# Editing a nanobody against ribosomal silencing factor RsfS

The target is ribosomal silencing factor RsfS from Moorellales.

Target sequence: MSDILDLAQVVAKAALDKKARDVVILKMDDVTIITDYFVLCTATNRTQAQAIAGNIEHEMKDRDLKVLSREGLREATWILLDYGSVVIHIFQEDMRRFYDLETLWGDATKIEVETELIDF

Starting nanobody, numbered sequentially along the chain: QVQLQESGGGLVQPGGSLRLSCIASGRTSDIYIMGWFRQVPGKERTFVSGINLDNGSIYYVNSVKGRFTISRDRAKNTVYLQMNSLKPEDTAVYYCAATLRSNLRSYWGQGTQVTVSS

Modelled complex:
């Protein structure tokens, strides 16, 4: 899929549509072989986390992409949606700080999310 | 390759205490988070508590805050969960979990039963 980055951008925009904070795309293919991109974002509560996950799945379903696995939807402190080449992490704030994936993967290139304005 | 061995489960009355232990062996240098999940029959495993071994930060789910304490012994590659003021709702199989920094996958032990019943 030559357009895997385009897919990560679709995911990031779907998260922003549900007011996710701290949306980050990490380019993982130079750091690990398990996936090409992580998309990280933060939700303020369970309901928003679930709405973000639902919107992402809706956008992916419209492109005939089915999630390979999902974890954490009920408690929604950390939701993982695995699409193989793109893996999405939706955290509530304390869990985002606890996992600290950006520091863990500090060598991964951060990709700018394509949007007009992000005021946070 | 990481192997996890839990111990310390058992039967206690409400209000009682248990201390769970988890020893990690094998390729332990790749572990960046150790912690505990629990599972009630017919439901998915849910996160209970964890410690980030790289920065020392600790997380608890709200239902156990103030009652459970996670700690570690670096020399023994061991993580403990002190469970106080136990409630029947805490009844579950408790799994030690380790998250590897190389693939962000969690690995589980075989689990230890905790039963809180009068």
């Amino acid at each position: 899929m030559s357009d895997i980055l385009d897919l990560a951008q679709v995911v990031a925009k779907a998260a922003l549509d549900k007011k996710a904070r701290d949306v980050v795309i990490l380019k993982m293919d130079d750091v690990t072989i398990i996936t090409d991109y992580f998309v990280l974002c933060t939700a303020t509560n369970r309901t928003q986390a679930q709405a973000i996950a639902g919107n992402i799945e809706h956008e992916m379903k419209d492109r005939d992409l089915k999630v390979l696995s999902r974890e954490g939807l009920r408690e929604a402190t950390w939701i993982l949606l695995d699409y193989g080449s793109v893996v999405i992490h939706i955290f509530q704030e304390d869990m985002r700080r606890f996992y600290d994936l950006e520091t863990l993967w500090g060598d991964a290139t951060k990709i700018e999310v394509e949007t007009e304005l992000i005021d946070f | 390759q990481v192997q996890l061995q839990e111990s310390g489960g058992g039967l206690v009355q409400p209000g009682g205490s248990l201390r769970l232990s988890c020893i990690a062996s094998g390729r332990t240098s790749d572990i960046y988070i150790m912690g505990w999940f629990r599972q009630v029959p017919g439901k998915e495993r849910t996160f209970v508590s964890g410690i980030n071994l790289d920065n020392g930060s600790i997380y608890y789910v709200n239902s156990v805050k103030g009652r459970f304490t996670i700690s570690r012994d670096r020399a023994k590659n061991t993580v403990y969960l002190q469970m106080n003021s136990l409630k029947p709702e805490d009844t579950a199989v408790y799994y030690c979990a380790a998250t590897l920094r190389s693939n962000l996958r969690s690995y589980w032990g075989q689990g230890t039963q905790v039963t809180v019943s009068s």

All structures and effects on binding described here are a model's predictions, not experimental measurements.

1. The first design makes the edit S106L in CDR3, where Ser106 has no lasting contact with the target. Predicted affinity rises, and this design becomes the reference. Leu106 packs against Leu80 on a target strand, probably burying nonpolar surface that serine could not cover. The pose also shifts: binder Arg45 gains a salt bridge to target Glu71, binder Tyr32 hydrogen-bonds to the backbone of target Asp100, and binder Leu104 leaves target Leu101.

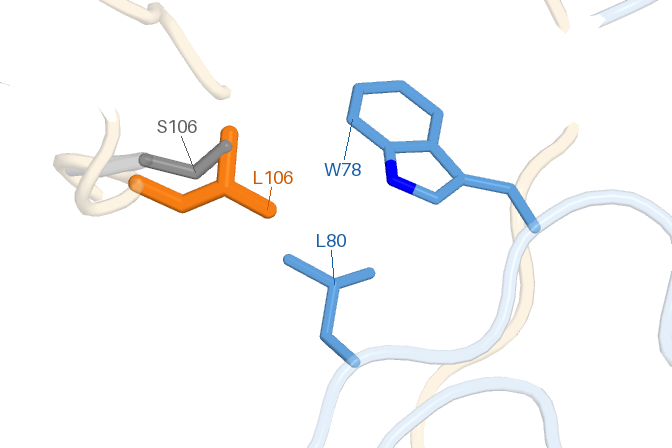
S106L near target Trp78 and Leu80, with the old binder laid onto the new pose, the old side chain gray, the new one orange and target residues blue. In every panel, a dashed line is a polar contact in that particular model; only those that persist from model to model count as bonds in the text.

2. Y59F removes the hydroxyl from CDR2 Tyr59, which lies against target Thr77, Asp94, Met95 and Phe98 and hydrogen-bonds to Asp94. The edit is predicted to be neutral, so the reference stands. Phe59 keeps the packing but loses the hydrogen bond, and binder Asn55 loses its bond to target Asp100. The ring seems to matter more than its hydroxyl.

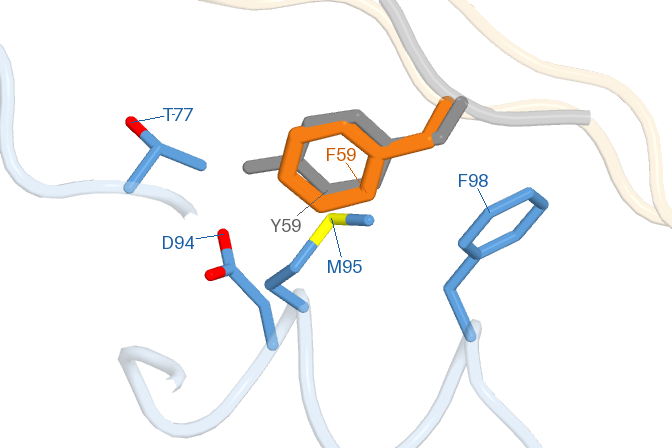
Y59F with target Thr77, Asp94, Met95 and Phe98.

3. Y32W/L104F enlarges two side chains. CDR1 Tyr32 packs on target Tyr99 and Leu104 and bonds to the backbone of Tyr99 and Asp100. The binder's own Leu104, in CDR3, sits among target Met28, Phe38, Leu40 and Leu104, with a backbone hydrogen bond to His89. The design is expected to be a much weaker binder and is dropped. It has no reliable pose to inspect; either larger ring might crowd its site.

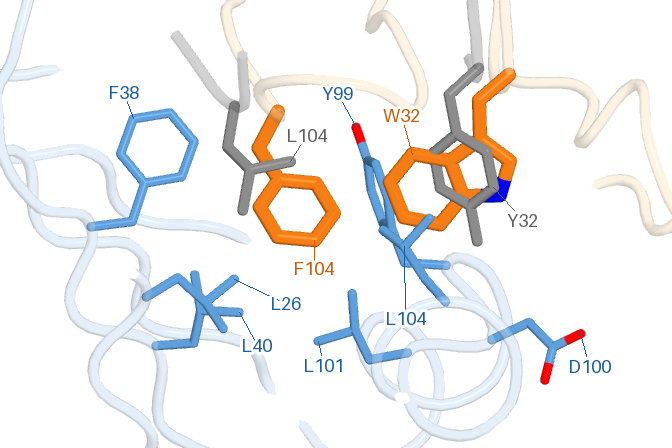
Y32W/L104F with target Phe38, Leu40, Tyr99, Leu104 and their neighbors.

4. Y59T/R101T replaces the CDR2 tyrosine resting on target Met95 and Phe98, along with CDR3 Arg101, which only grazes target Met28 and Asp107. Predicted affinity falls sharply, and the reference is kept. The model cannot place this binder with confidence. Losing the ring that phenylalanine preserved is a plausible cause, but the arginine edit could also be responsible.

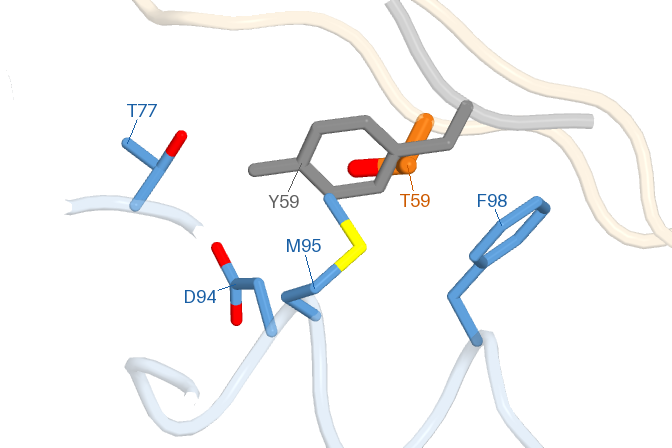
The Y59T edit with target Thr77, Asp94, Met95 and Phe98.

5. I58T changes a CDR2 residue that just brushes target Phe98. The computed effect is neutral, and the edit is not kept. Thr58 is as marginal as the isoleucine was. Elsewhere, binder Thr46 and Val61 gain packing on target Gly72 and Thr77, while binder Asn52 and Asn55 lose hydrogen bonds to target Phe98 and Asp100. These changes may offset one another.

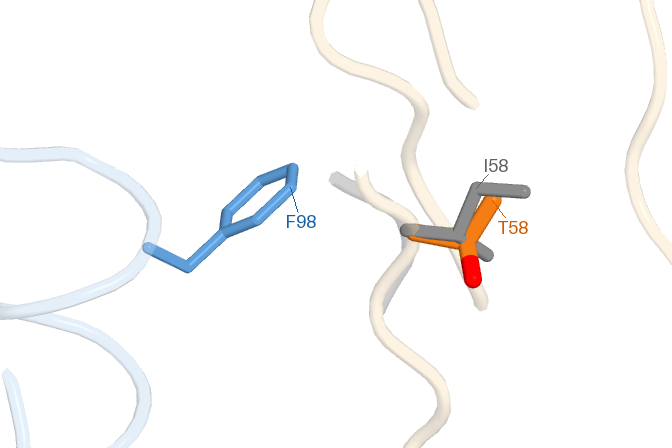
I58T beside target Phe98.

6. R27K/I51Y alters CDR1 Arg27 and CDR2 Ile51, which make only glancing contact with target Val31 and Phe98, respectively. Predicted affinity is essentially unchanged, as is the reference. Lys27 has no steady partner, and Tyr51 still hardly reaches Phe98. Both positions appear too peripheral for these edits to matter.

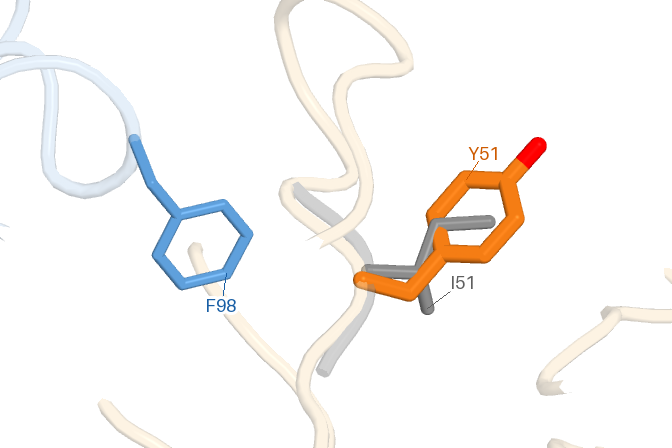
The I51Y edit beside target Phe98.

7. L104F/R105L edits neighbors in CDR3. Leu104 occupies the hydrophobic patch around target Phe38 and Leu40, while Arg105 forms salt bridges with target Asp36 and Asp82 and bonds to the backbone of Gly84. The pair is predicted to be strongly deleterious and is discarded. No dependable pose emerges. Leucine cannot pair with the aspartates, and phenylalanine may fit the patch poorly, though their effects cannot be separated.

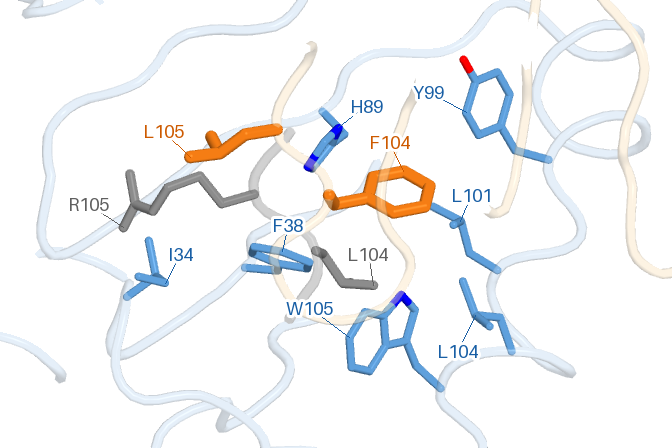
L104F/R105L with target Phe38, His89, Tyr99, Leu104 and nearby residues.

8. Y32N/I33Q puts amides into CDR1, where Tyr32 lies on target Tyr99 and Leu104, and Ile33 on target Phe98 and Tyr99. This is computed to be highly unfavorable, leaving the reference in place. The binding mode becomes uncertain. Polar side chains may cover this aromatic helix face poorly, but neither edit is tested alone.

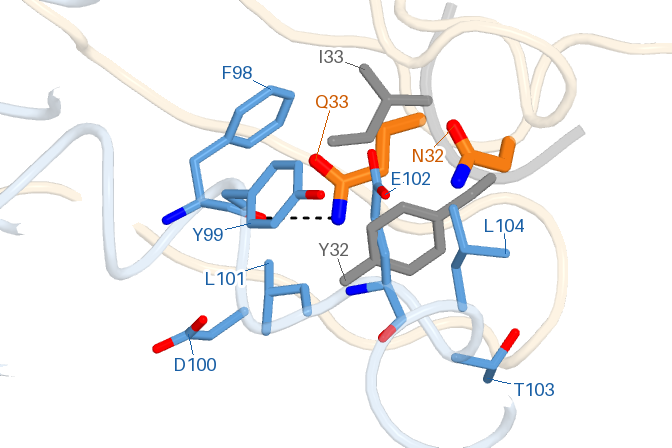
Y32N/I33Q along the target stretch from Phe98 to Leu104.

9. L104M changes only the CDR3 leucine nestled against target Met28, Phe38, Leu40 and Leu104. The design is expected to be a weaker binder, so leucine stays. Met104 keeps those contacts and the backbone bond to target His89, and even reaches target Leu26 and Tyr99. Binder Arg105 gains packing on target Phe38, while binder Tyr59 loses its bond to target Asp94. The contacts do not readily explain the decline; perhaps flexible methionine costs more to hold still and matches the site less closely.

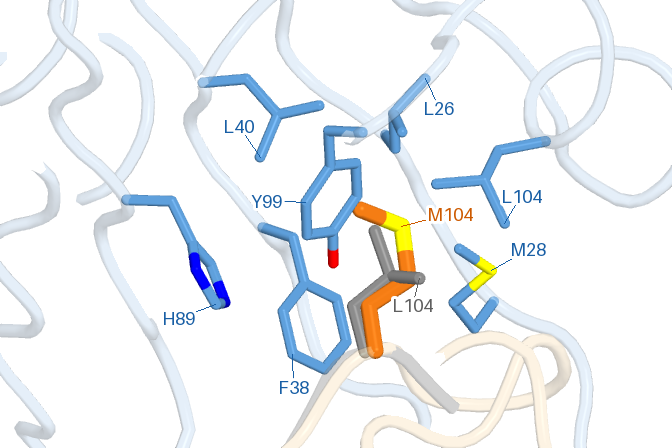
L104M among target Leu26, Met28, Phe38, Leu40, His89, Tyr99 and Leu104.

10. N103L/L104I replaces CDR3 Asn103, which skims target Phe38, and the adjacent leucine in the hydrophobic patch. Predicted affinity falls steeply, and the design is set aside. In a shifted pose, Leu103 takes over the backbone bond to target His89 and packs on Phe38, Leu101, Leu104 and Trp105, leaving Ile104 against target Asp82. Binder Arg45 loses its hold on target Glu71 and Gly72. The loop appears to slip by one residue, putting a nonpolar side chain beside a charge.

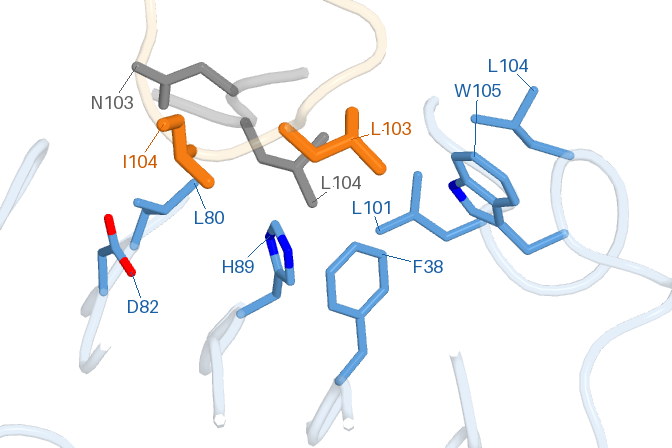
N103L/L104I near target Phe38, Asp82, His89 and Trp105, with the old binder laid onto the new pose.

11. Y32F/S102T edits the CDR1 tyrosine bonded to the backbone of target Tyr99 and Asp100, and CDR3 Ser102, which lightly touches target Met28 and Asp29. The combination is predicted to be neutral and is not adopted. Phe32 still packs on target Tyr99 and Leu104 without the hydrogen bonds, while Thr102 gains one to target Asp30. Either the changes cancel or neither counts for much.

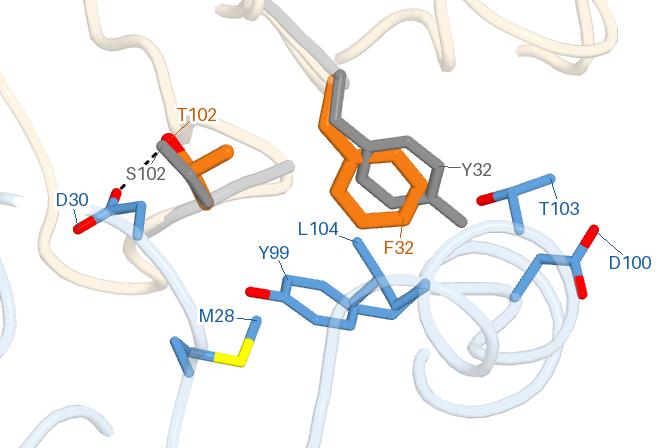
Y32F/S102T with target Met28, Asp30, Tyr99, Asp100, Thr103 and Leu104.

12. Y32T/D54N shrinks the CDR1 residue lying on target Tyr99 and Leu104 and removes the charge of CDR2 Asp54, which grazes target Thr103. The pair is computed to be favorable and becomes the reference. Yet Thr32 only brushes target Thr103, Asn54 has no stable contact, and binder Asn52 and Asn55 lose hydrogen bonds to target Phe98 and Asp100. The contacts do not account for the gain. Removing a negative charge near an acidic stretch of the target might help, but that edit is not isolated.

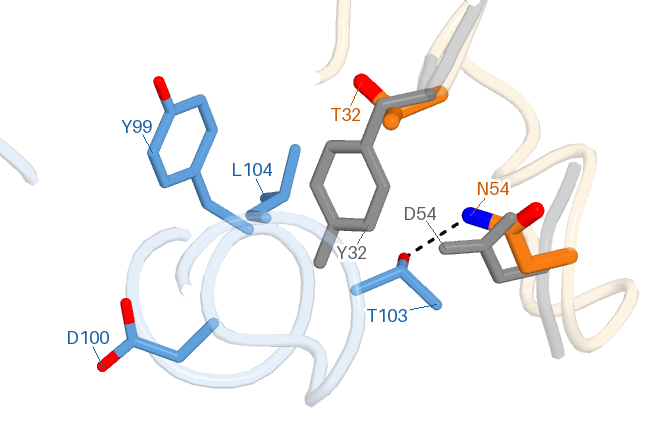
Y32T/D54N with target Tyr99, Asp100, Thr103 and Leu104.

13. N52Y/N54Q enlarges two CDR2 residues: Asn52, now in faint contact with target Phe98 and Leu101, and Asn54, which has no steady partner. The result is expected to be a far weaker binder, and the reference holds. The model finds no convincing placement. Position 52 may have too little room for a ring, although the glutamine could contribute.

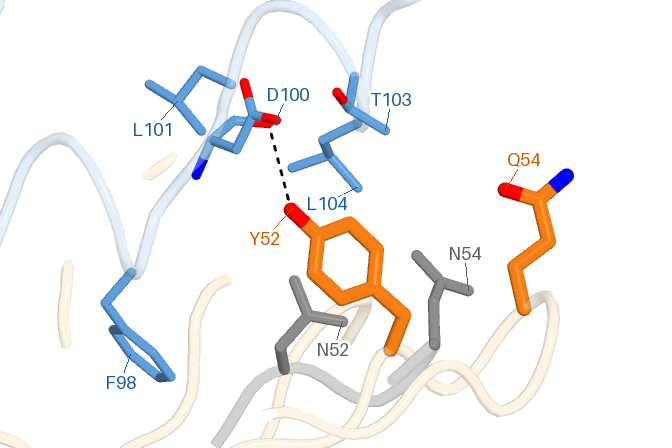
N52Y/N54Q near target Phe98, Asp100, Leu101, Thr103 and Leu104.

14. I58L/R101P changes CDR2 Ile58, at the fringe of target Phe98, and CDR3 Arg101, which in this reference rests against target Asp107. The edits are predicted to be severely deleterious and are not kept. The pose is unresolved. Since position 58 tolerated threonine, suspicion falls on the proline, which removes a positive charge and restricts the loop's backbone.

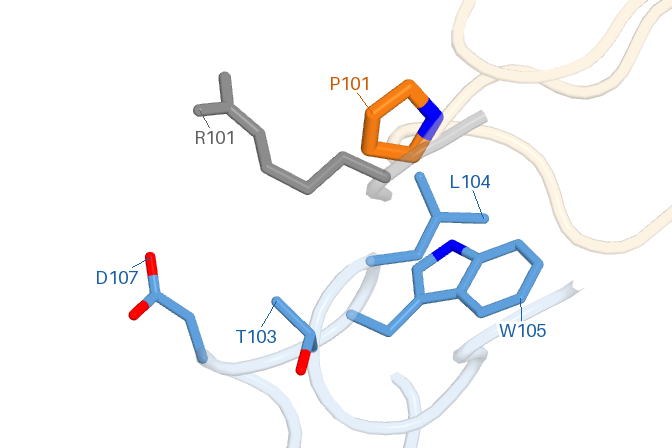
The R101P edit with target Thr103, Leu104, Trp105 and Asp107.

15. N55M/N103M replaces CDR2 Asn55, which skims target Leu101, and CDR3 Asn103, which skims target Met28 and Phe38. Predicted affinity falls a long way, so both asparagines remain. There is no trustworthy pose, and the sparse original contacts explain little. The asparagines may help shape their loops; the earlier design with a hydrophobic residue at 103 also fared poorly, likewise with a second edit.

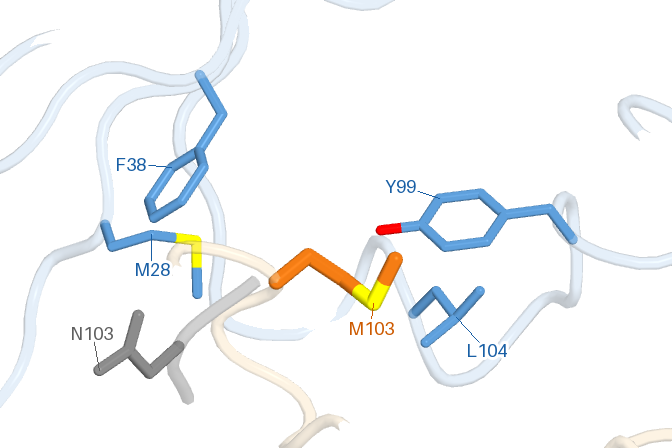
The N103M edit near target Met28, Phe38, Tyr99 and Leu104, with the variant laid onto the earlier design's pose.

16. T32H/Y59F edits CDR1 Thr32, which hardly touches target Thr103, and CDR2 Tyr59, which packs around target Met95 and Phe98 and bonds to Asp94. The combination is predicted to be beneficial, making it the new reference. His32 packs on target Tyr99 and Leu104 and bonds to the Tyr99 backbone, while Phe59 keeps its packing without the bond. Binder Asn52 gains bonds to the backbone of target Phe98 and Tyr99, and binder Asn55 to target Asp100. Y59F alone was neutral in an earlier reference, so the compact, polar histidine ring is the likelier source of the gain.

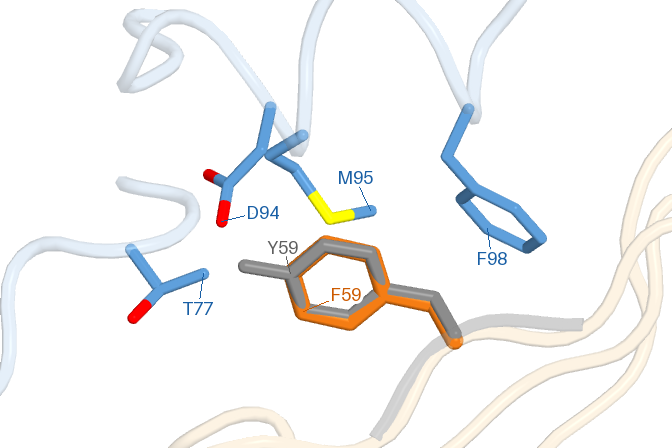
The Y59F edit with target Thr77, Asp94, Met95 and Phe98.

17. N52F/S102D replaces CDR2 Asn52, now bonded to the backbone of target Phe98 and Tyr99, and CDR3 Ser102, which grazes target Met28 and Asp30. This is computed to be very unfavorable, and the reference is retained. No clear pose results. Phenylalanine cannot make the asparagine's side-chain hydrogen bonds, and the new aspartate may be repelled by target Asp30; either could be responsible.

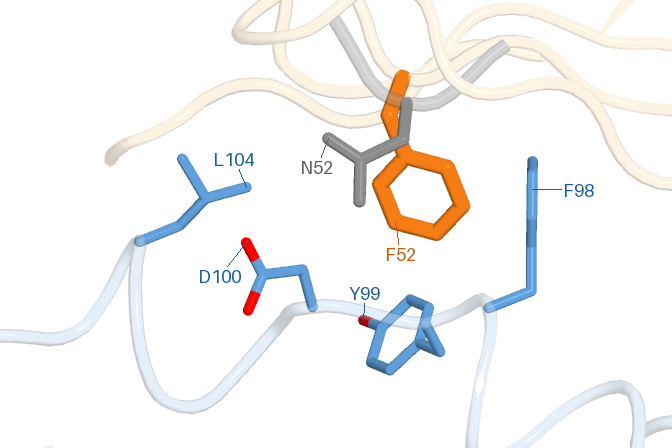
The N52F edit with target Phe98, Tyr99, Asp100 and Leu104.

The best design overall is design 16, which carries Y32H/D54N/Y59F/S106L. It is expected to be a much stronger binder than the starting nanobody, and its interface is modelled with confidence.

Final sequence: QVQLQESGGGLVQPGGSLRLSCIASGRTSDIHIMGWFRQVPGKERTFVSGINLNNGSIFYVNSVKGRFTISRDRAKNTVYLQMNSLKPEDTAVYYCAATLRSNLRLYWGQGTQVTVSS

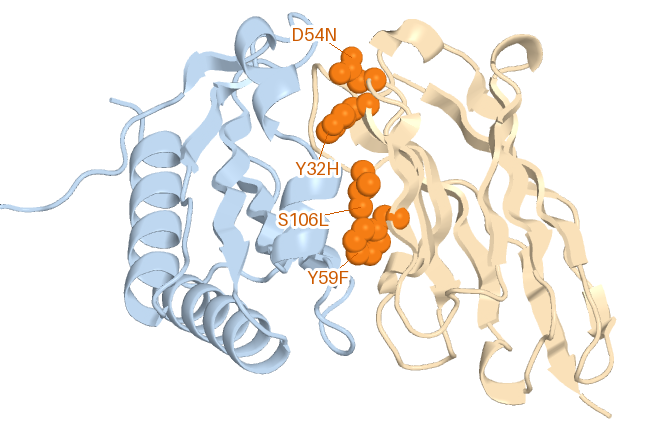
The final complex, with the target pale blue, the binder pale orange and side chains that differ from the start as orange spheres.

The predictions favor a binder that covers two nonpolar regions of RsfS. On the target's strands, CDR3 does best with leucine at 104, against Phe38 and Leu40, and leucine at 106, against Trp78 and Leu80. On the helical face around target Met95, Phe98 and Tyr99, the favored binder residues are an aromatic ring at 59, isoleucine at 33 and histidine at 32, although position 32 accepts several side chains.

Polar contacts surround this core in the final model. Binder Arg105 pairs with target Asp36 and Asp82, Arg101 with Asp107, and framework Arg45 with Glu71, while binder Asn52 bonds to the target backbone. Near the acidic patches, the predictions lean toward neutral or positive side chains.

They disfavor even conservative replacements of binder Leu104. They also argue against rings at 52, hydrophobic residues at 103 and loss of the arginines at 101 and 105, though that evidence comes only from paired edits. The edits tried at peripheral positions 27, 51 and 58 offer no predicted gain.